Tuning a helical minibinder against a bacterial cyclic nucleotide-binding domain protein

How does a small protein cover a long surface that mixes oil with charge? Our target, a bacterial cyclic nucleotide-binding domain-containing protein, presents a largely helical site where leucines, methionines and aromatic rings lie among polar and charged groups. A binder has to pay for displacing water from that mixture with contacts of its own. Ours has 76 residues, arranged as two helices joined by a loop. Nothing here has been measured: every structure and outcome is computed.

The target sequence: MQVQERLESQELFGFLLPKQIDSISNTAQDVRYKSGDIVYSQGEPAEFIYAVLEGEVMLRLPGKGGLSVPIDVATAGTMFGSCLCFDIATYSTTAQCTRDSKLLKIEAVAFKNLMDRDLRMGYSMQRRISSIYFKRYLDTMSKLQTMVMSLPVEAE

The starting binder: SFRKAILIKISIIKQVYPIMDEDLDGLIKRIEELIEMIKSKKYTKNLKKLRKNHKQYKKDFKPFVVALIEYLESLL

Here is the predicted structure of the unmutated complex.
């Protein structure tokens, strides 16, 4: 399946005109990872955004004491590494594949420039990205509350 | 230990909140920038609604996080 056809089947990109899909696909790179592979680590330069074609990618925070806090799991039809690549120099999370995965790797600057040059498409795209991140963080708030409520024996 | 578990939970919350807060600010800022560049009155209502929702999230988000941390600290 061509990169263009994969983009058209994704919810995030499916509303785009063929010319807009072509522009994105020309800046995209098909990359593959095995289960357990780290796509990027927290604090690394946020130069790329990723769309999931196949597999699963866990977005997590490295915790103290060897613990990590999973924020979300990105699956086919979603993306990560994107909403703040434009404004923030480094990744806020570590992205780790939990299954063998195929991703589209897109330069964040190139993606931002496409959105800035086609503002109505850019607005629609940014709105969809924002919806993904709002849902992700609402879910994280619920997880934080659950974590507090699930205290060791003495707390209950 | 119970104390160590509480301190770890506090550390996690203190790590997550600033990231989420900064991300939400960035999302709003980027959408505002795009609406401003479009320069169309069609989007004025969308921008007002977005700013209202963002302000409400900020009002809810910080007290929620503070309450979680204060509760955990009260158990130490």

Each variant is made from the running best and compared with it, beginning with this starting design.

1. The short version for L72E: likely far worse binding. L72, on the binder's second helix, rests against target V148, and with glutamate there the model cannot place the binder reliably. The probable cost is a carboxylate, which needs water or a polar partner, facing a valine that offers neither. We keep the leucine.

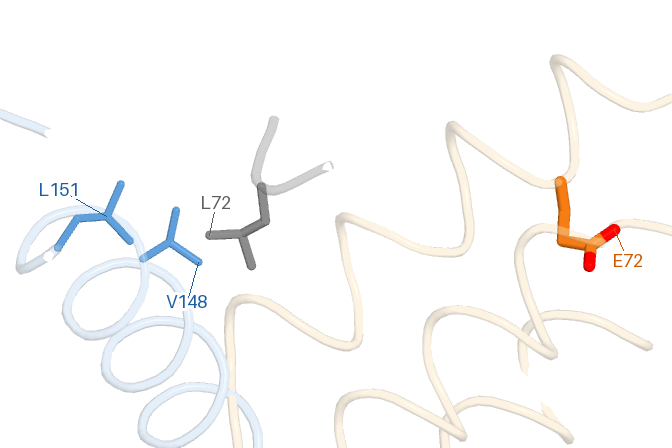
L72E overlaid on the earlier pose near target V148 and L151, with the old side chain gray, the new one orange and target residues blue. Only one of the repeated predictions is pictured each time, with dashes for its possible hydrogen bonds; the text counts only contacts that most of the models share.

2. Against the target, the variant with I8H, K9E and L27N is predicted to perform far worse than the running best. Along the first helix, I8 touches target L67, K9 hydrogen-bonds to the backbone of target M147, and L27 lies against target S130 and Y133. With the hydrophobic side chains made polar and the charge reversed, no dependable complex emerges. Lost nonpolar packing is plausible, but we cannot single out a mutation.

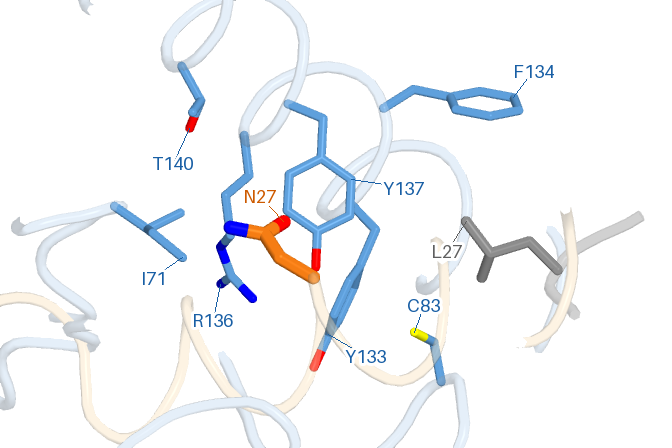
L27N on the earlier pose, with target residues including Y133, F134 and Y137.

3. Introducing I6D, I8Y and L24F into the binder sharply lowers its predicted affinity. On the first helix, I6 only grazes target L151, I8 meets target L67, and L24 sits against target F134 and Y137. The variant's placement is too uncertain to read new contacts. Either larger ring might crowd its neighbors, or the aspartate might be poorly suited beside a leucine.

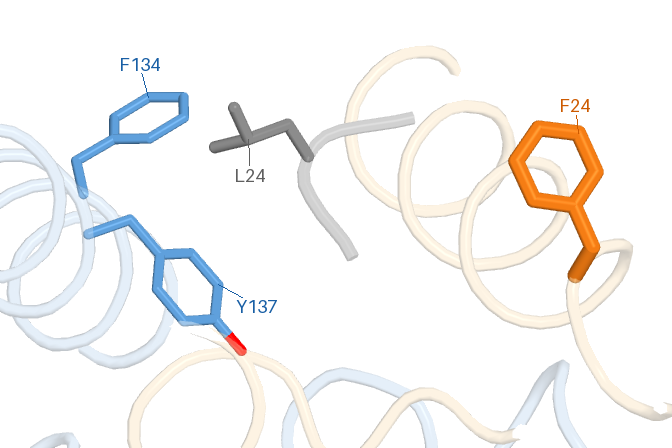
L24F superimposed on the earlier pose beside target F134 and Y137.

4. For F2H, the short version is likely no change in binding. F2, at the start of the first helix, leans on target E154 and A155, whereas histidine just brushes E154. This contact with the target's tail seems to contribute little, and the starting design remains the running best.

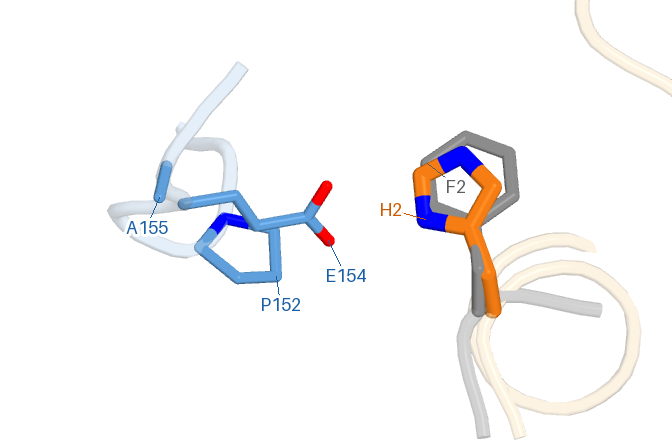
F2H beside target P152, E154 and A155.

5. The I19L, R30H and L68F variant performs far worse than the running best in the prediction. Before the change, I19 touches target L61 and S92, R30 forms a salt bridge with target D116, and L68 nestles against target L144 and V148. Afterward there is no convincing bound arrangement. Altered branching, a shorter side chain that is mostly uncharged, and added bulk are all candidate causes.

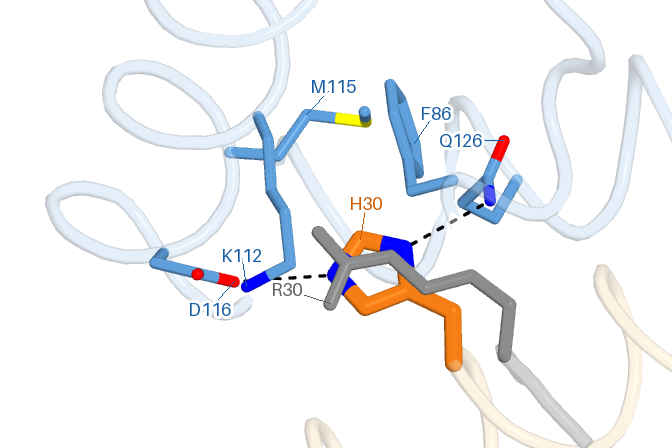
R30H among target F86, K112, M115, D116 and Q126.

6. Introducing F61Q greatly lowers the binder's expected affinity. F61, on the second helix, presses against target M141, and with glutamine the model finds no trustworthy fit. Aromatic rings pair well with methionine's polarizable sulfur, so an amide is probably a poor substitute. Since this mutation comes alone, we can assign the loss to this position.

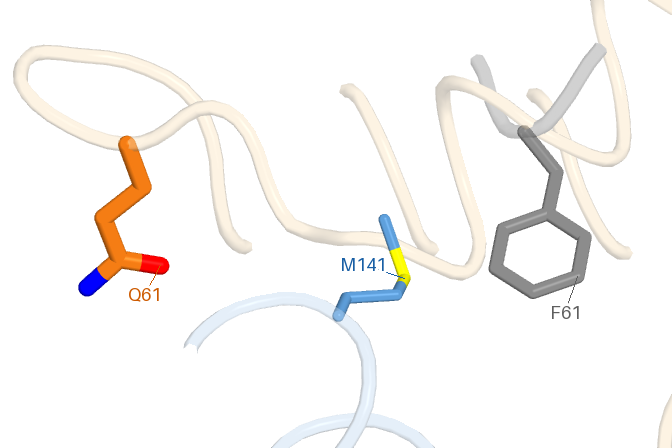
F61Q laid over the earlier pose next to target M141.

7. The short version for I13M, Q15F and I19Q: binding is predicted to be much weaker. I13 contacts target M147, Q15 hydrogen-bonds to the backbone of target P62, and I19 covers target L61 and S92. Where the variant would sit is unclear. Phenylalanine cannot supply that hydrogen bond, and glutamine makes a greasy contact polar, though the blame cannot be divided.

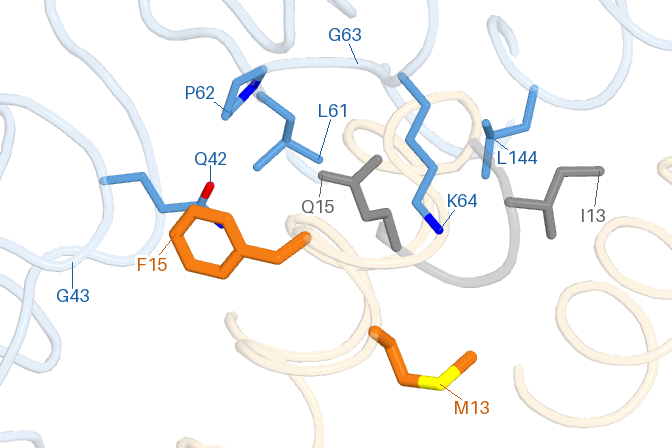
I13M and Q15F on the earlier pose, with target residues including L61, P62 and L144.

8. Against the target, the I12Y, L24I and S40Y variant is computed to do far worse than the running best. Y12 keeps target V69, trades M147 for L144, and hydrogen-bonds to the backbone of P70. In the binder's loop, Y40 newly reaches target R120. However, I24 scarcely meets target F134 and Y137, and binder I13 loses target M147. The new contacts apparently fail to repay the lost packing.

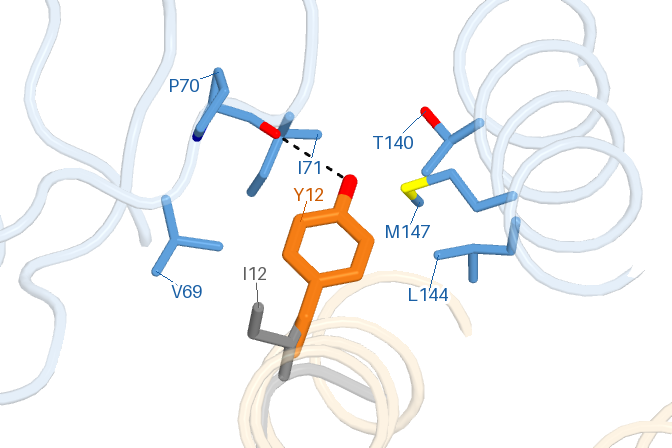
I12Y with target residues including V69, P70, L144 and M147.

9. Putting L34S into the binder lowers its modelled affinity by a wide margin. L34, late in the first helix, lies against target Q126. Serine hydrogen-bonds to that glutamine and touches target Y123, but binder R30 loses its salt bridge to target D116. A hydrogen bond that competes with water may be worth less than the surface a leucine buries.

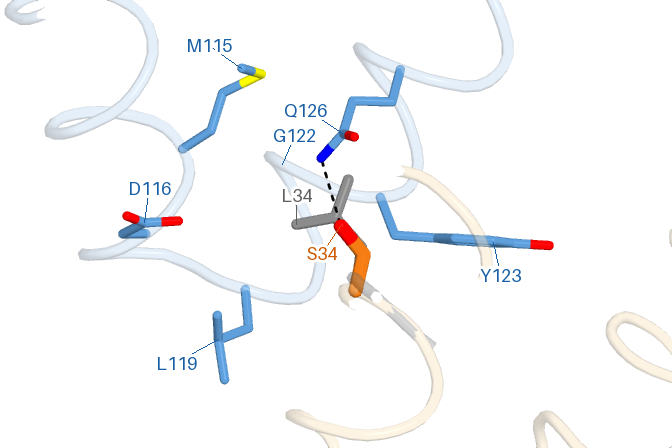
L34S with target residues including L119, Y123 and Q126.

10. In brief, K9R, L27M and L72D likely mean far worse binding. The original residues meet target M147 and L151, S130 and Y133, and V148, respectively, and the variant has no well-defined position on the target. K9R and L27M are chemically mild, while L72D again puts an acid where leucine faced valine. L72E makes that the leading suspect, without clearing the others.

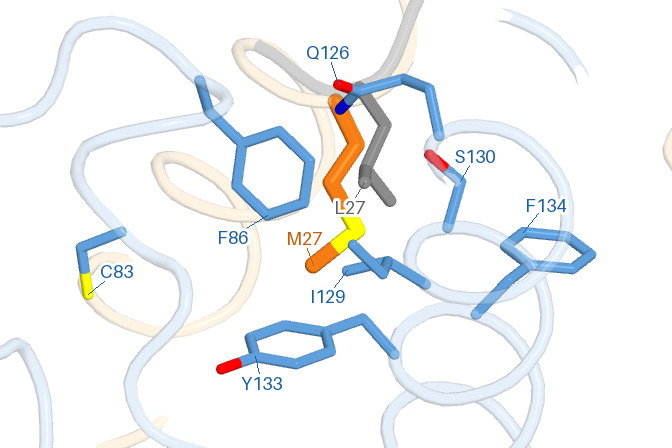
L27M with target residues including I129, S130 and Y133.

11. Against the target, the R30G variant is predicted to perform far better than the running best. Arginine at this first-helix position bridges to target D116, but also brings its positive charge close to target K112. Glycine only skims target F86 and Q126. Meanwhile, binder E33 gains a salt bridge with K112, and binder D23 and N46 settle against target Y133 and Y123, although I31 and I35 leave that last ring. Removing the arginine may let its neighbors find a better fit. R30G is carried forward.

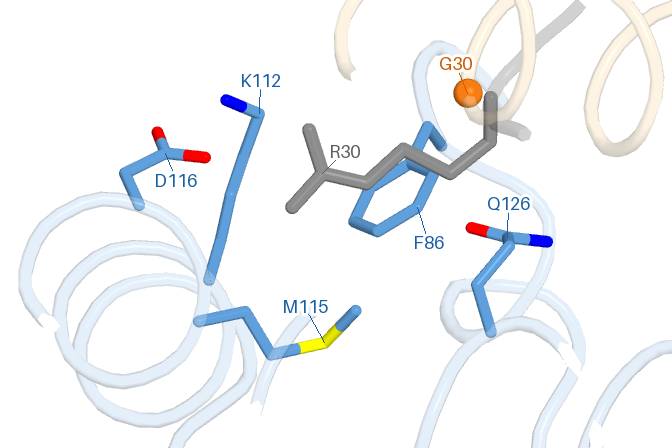
R30G amid target F86, K112, M115, D116 and Q126.

12. Introducing M20A, K29E and L72A into this new running best steeply lowers its predicted affinity. M20 spans target R136, Y137 and T140, K29 pairs with target D87, and L72 covers target V148. No reliable complex remains to inspect. The alanines remove hydrophobic surface and the glutamate would face another acid, so any of these mutations could contribute.

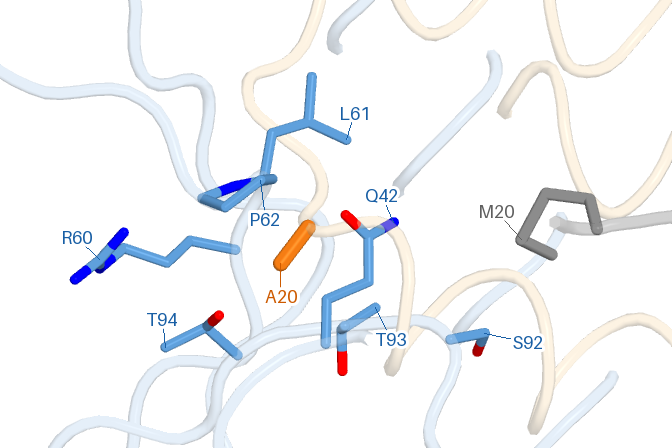
M20A overlaid on the earlier pose, with target residues including L61, S92 and T93.

13. The short version for L47Y, Y57H and F64Y: likely far worse binding. All lie on the second helix. Position 47 keeps target Y123, position 57 keeps target F134 but loses Y137, and position 64 leaves target M141 for a glancing touch on Q145. The binder shifts, and its K29 loses the salt bridge to target D87. The new tyrosines may be hard to accommodate, but no mutation is tested separately.

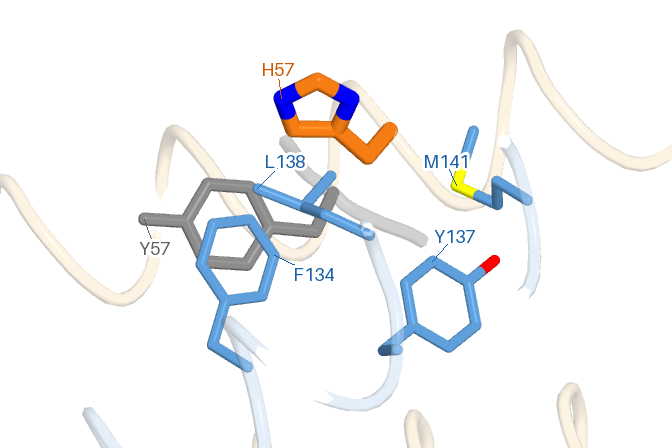
Y57H beside target F134, Y137, L138 and M141.

14. The D23T variant is expected to perform far worse against the target than the running best. D23, midway along the first helix, touches target C85 and Y133, and threonine retains only Y133. The pairing of binder E33 with target K112 disappears, as does the packing of binder N46 on target Y123, both of which arrived with R30G. Threonine branches close to the backbone and may disturb how this helix sits.

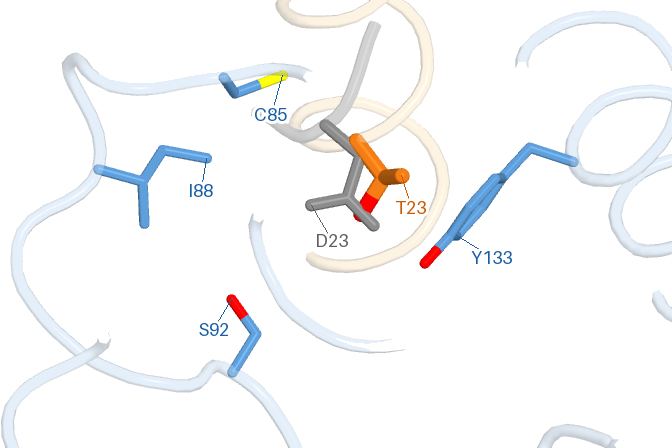
D23T near target C85, I88, S92 and Y133.

15. Introducing G30R, Y43E and Y57H into the binder raises its predicted affinity. Arginine returns with its salt bridge to target D116 and its closeness to K112, yet this time binder E33 also pairs with K112, perhaps offsetting the repulsion. On the second helix, E43 rests on target Y123 as the tyrosine did. H57 keeps target F134 and Y137 and adds a hydrogen bond from its backbone to Y137. So arginine at 30 is not always a liability, and the same Y57H seen in variant 13 can belong to an improvement. Context seems to matter, and all three mutations are carried forward.

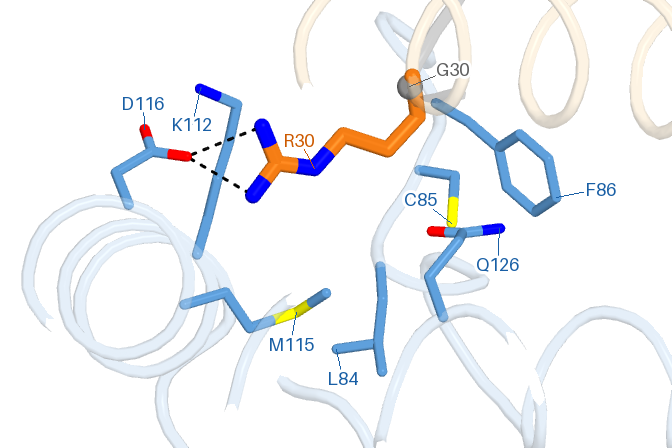
G30R with target residues including F86, K112 and D116.

16. The short version for K9E, I12V and I31V: likely no change in binding. E9 gives up the hydrogen bond to the backbone of target M147 but still lies along M147 and L151. V12 preserves contact with target V69 and M147, and V31 with target Q126. Retained packing appears sufficient, which also suggests that K9E alone may not explain variant 2. These mutations are not kept.

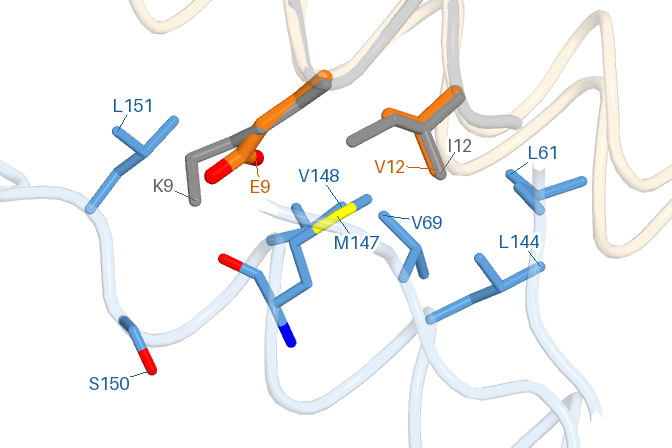
K9E and I12V with target residues including V69, M147 and L151.

17. Against the target, the D60L variant is modelled as on par with the running best. Aspartate and leucine alike only brush target Y137 from the second helix. Binder L50, N53 and H54 pick up contact with target F134, with no evident benefit. Position 60 looks peripheral, and the aspartate stays.

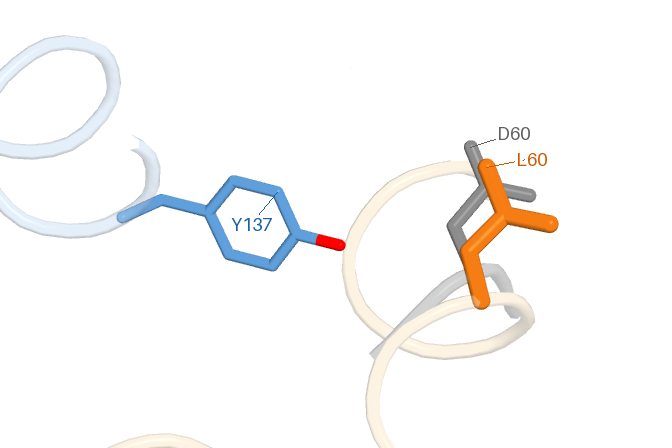
D60L next to target Y137.

18. Introducing K29H leaves the binder's predicted affinity about where it was. Histidine still touches target D87 but lacks the lysine's salt bridge, and binder M20 loses target T140. The ion pair may earn little beyond the cost of taking its charges out of water. The running best is unchanged.

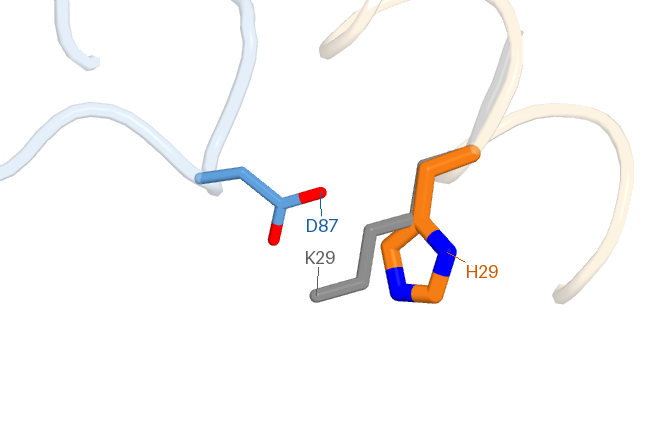
K29H beside target D87.

19. The short version for E43A, L47V and L50Y: likely worse binding. On the second helix, E43 and L47 both lean on target Y123, whereas alanine makes no lasting contact and valine hardly reaches. L50 fits against target R127 and S130, while tyrosine merely skims S130, S131 and F134. The binder shifts, plausibly because the shorter side chains and the bulkier ring together spoil the fit. We set this variant aside.

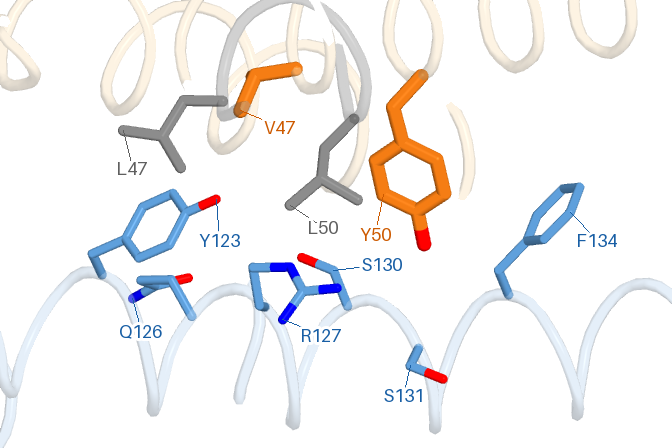
L50Y and L47V with target residues including Y123, R127, S130 and F134.

The best design overall is variant 15: SFRKAILIKISIIKQVYPIMDEDLDGLIKRIEELIEMIKSKKETKNLKKLRKNHKQHKKDFKPFVVALIEYLESLL

With arginine restored at position 30, it differs from the start only by Y43E and Y57H. It is predicted to bind far better than the start, with a confidently modelled interface. That gain belongs to the pair, since neither mutation is tested alone.

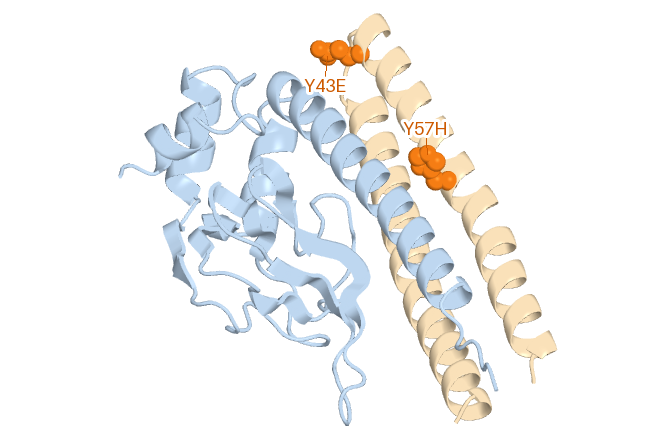
The whole final complex, with the target pale blue, the binder pale orange and the side chains changed by Y43E and Y57H as orange spheres.

So what does this target want? The predictions favor close, mostly nonpolar packing along both binder helices. The clearest evidence comes from single mutations, which support phenylalanine at 61 against target M141, leucine at 72 against target V148, leucine at 34 against target Q126, and aspartate over threonine at 23 beside target Y133. Combined mutations suggest, less firmly, keeping well-fitted hydrophobic side chains at binder positions 19, 20, 27, 47, 50, 64 and 68.

Among polar residues, the predictions favor binder E43 together with H57, facing target Y123 and the F134 and Y137 rings, respectively. Both improved designs also pair binder E33 with target K112, while position 30 can take glycine or arginine depending on its surroundings. Binder positions 2, 29 and 60 show some freedom, as does 9 alongside valines at 12 and 31. What the predictions disfavor is an acid facing target V148, a polar replacement for binder F61 or L34, and giving up snug packing in exchange for a new hydrogen bond.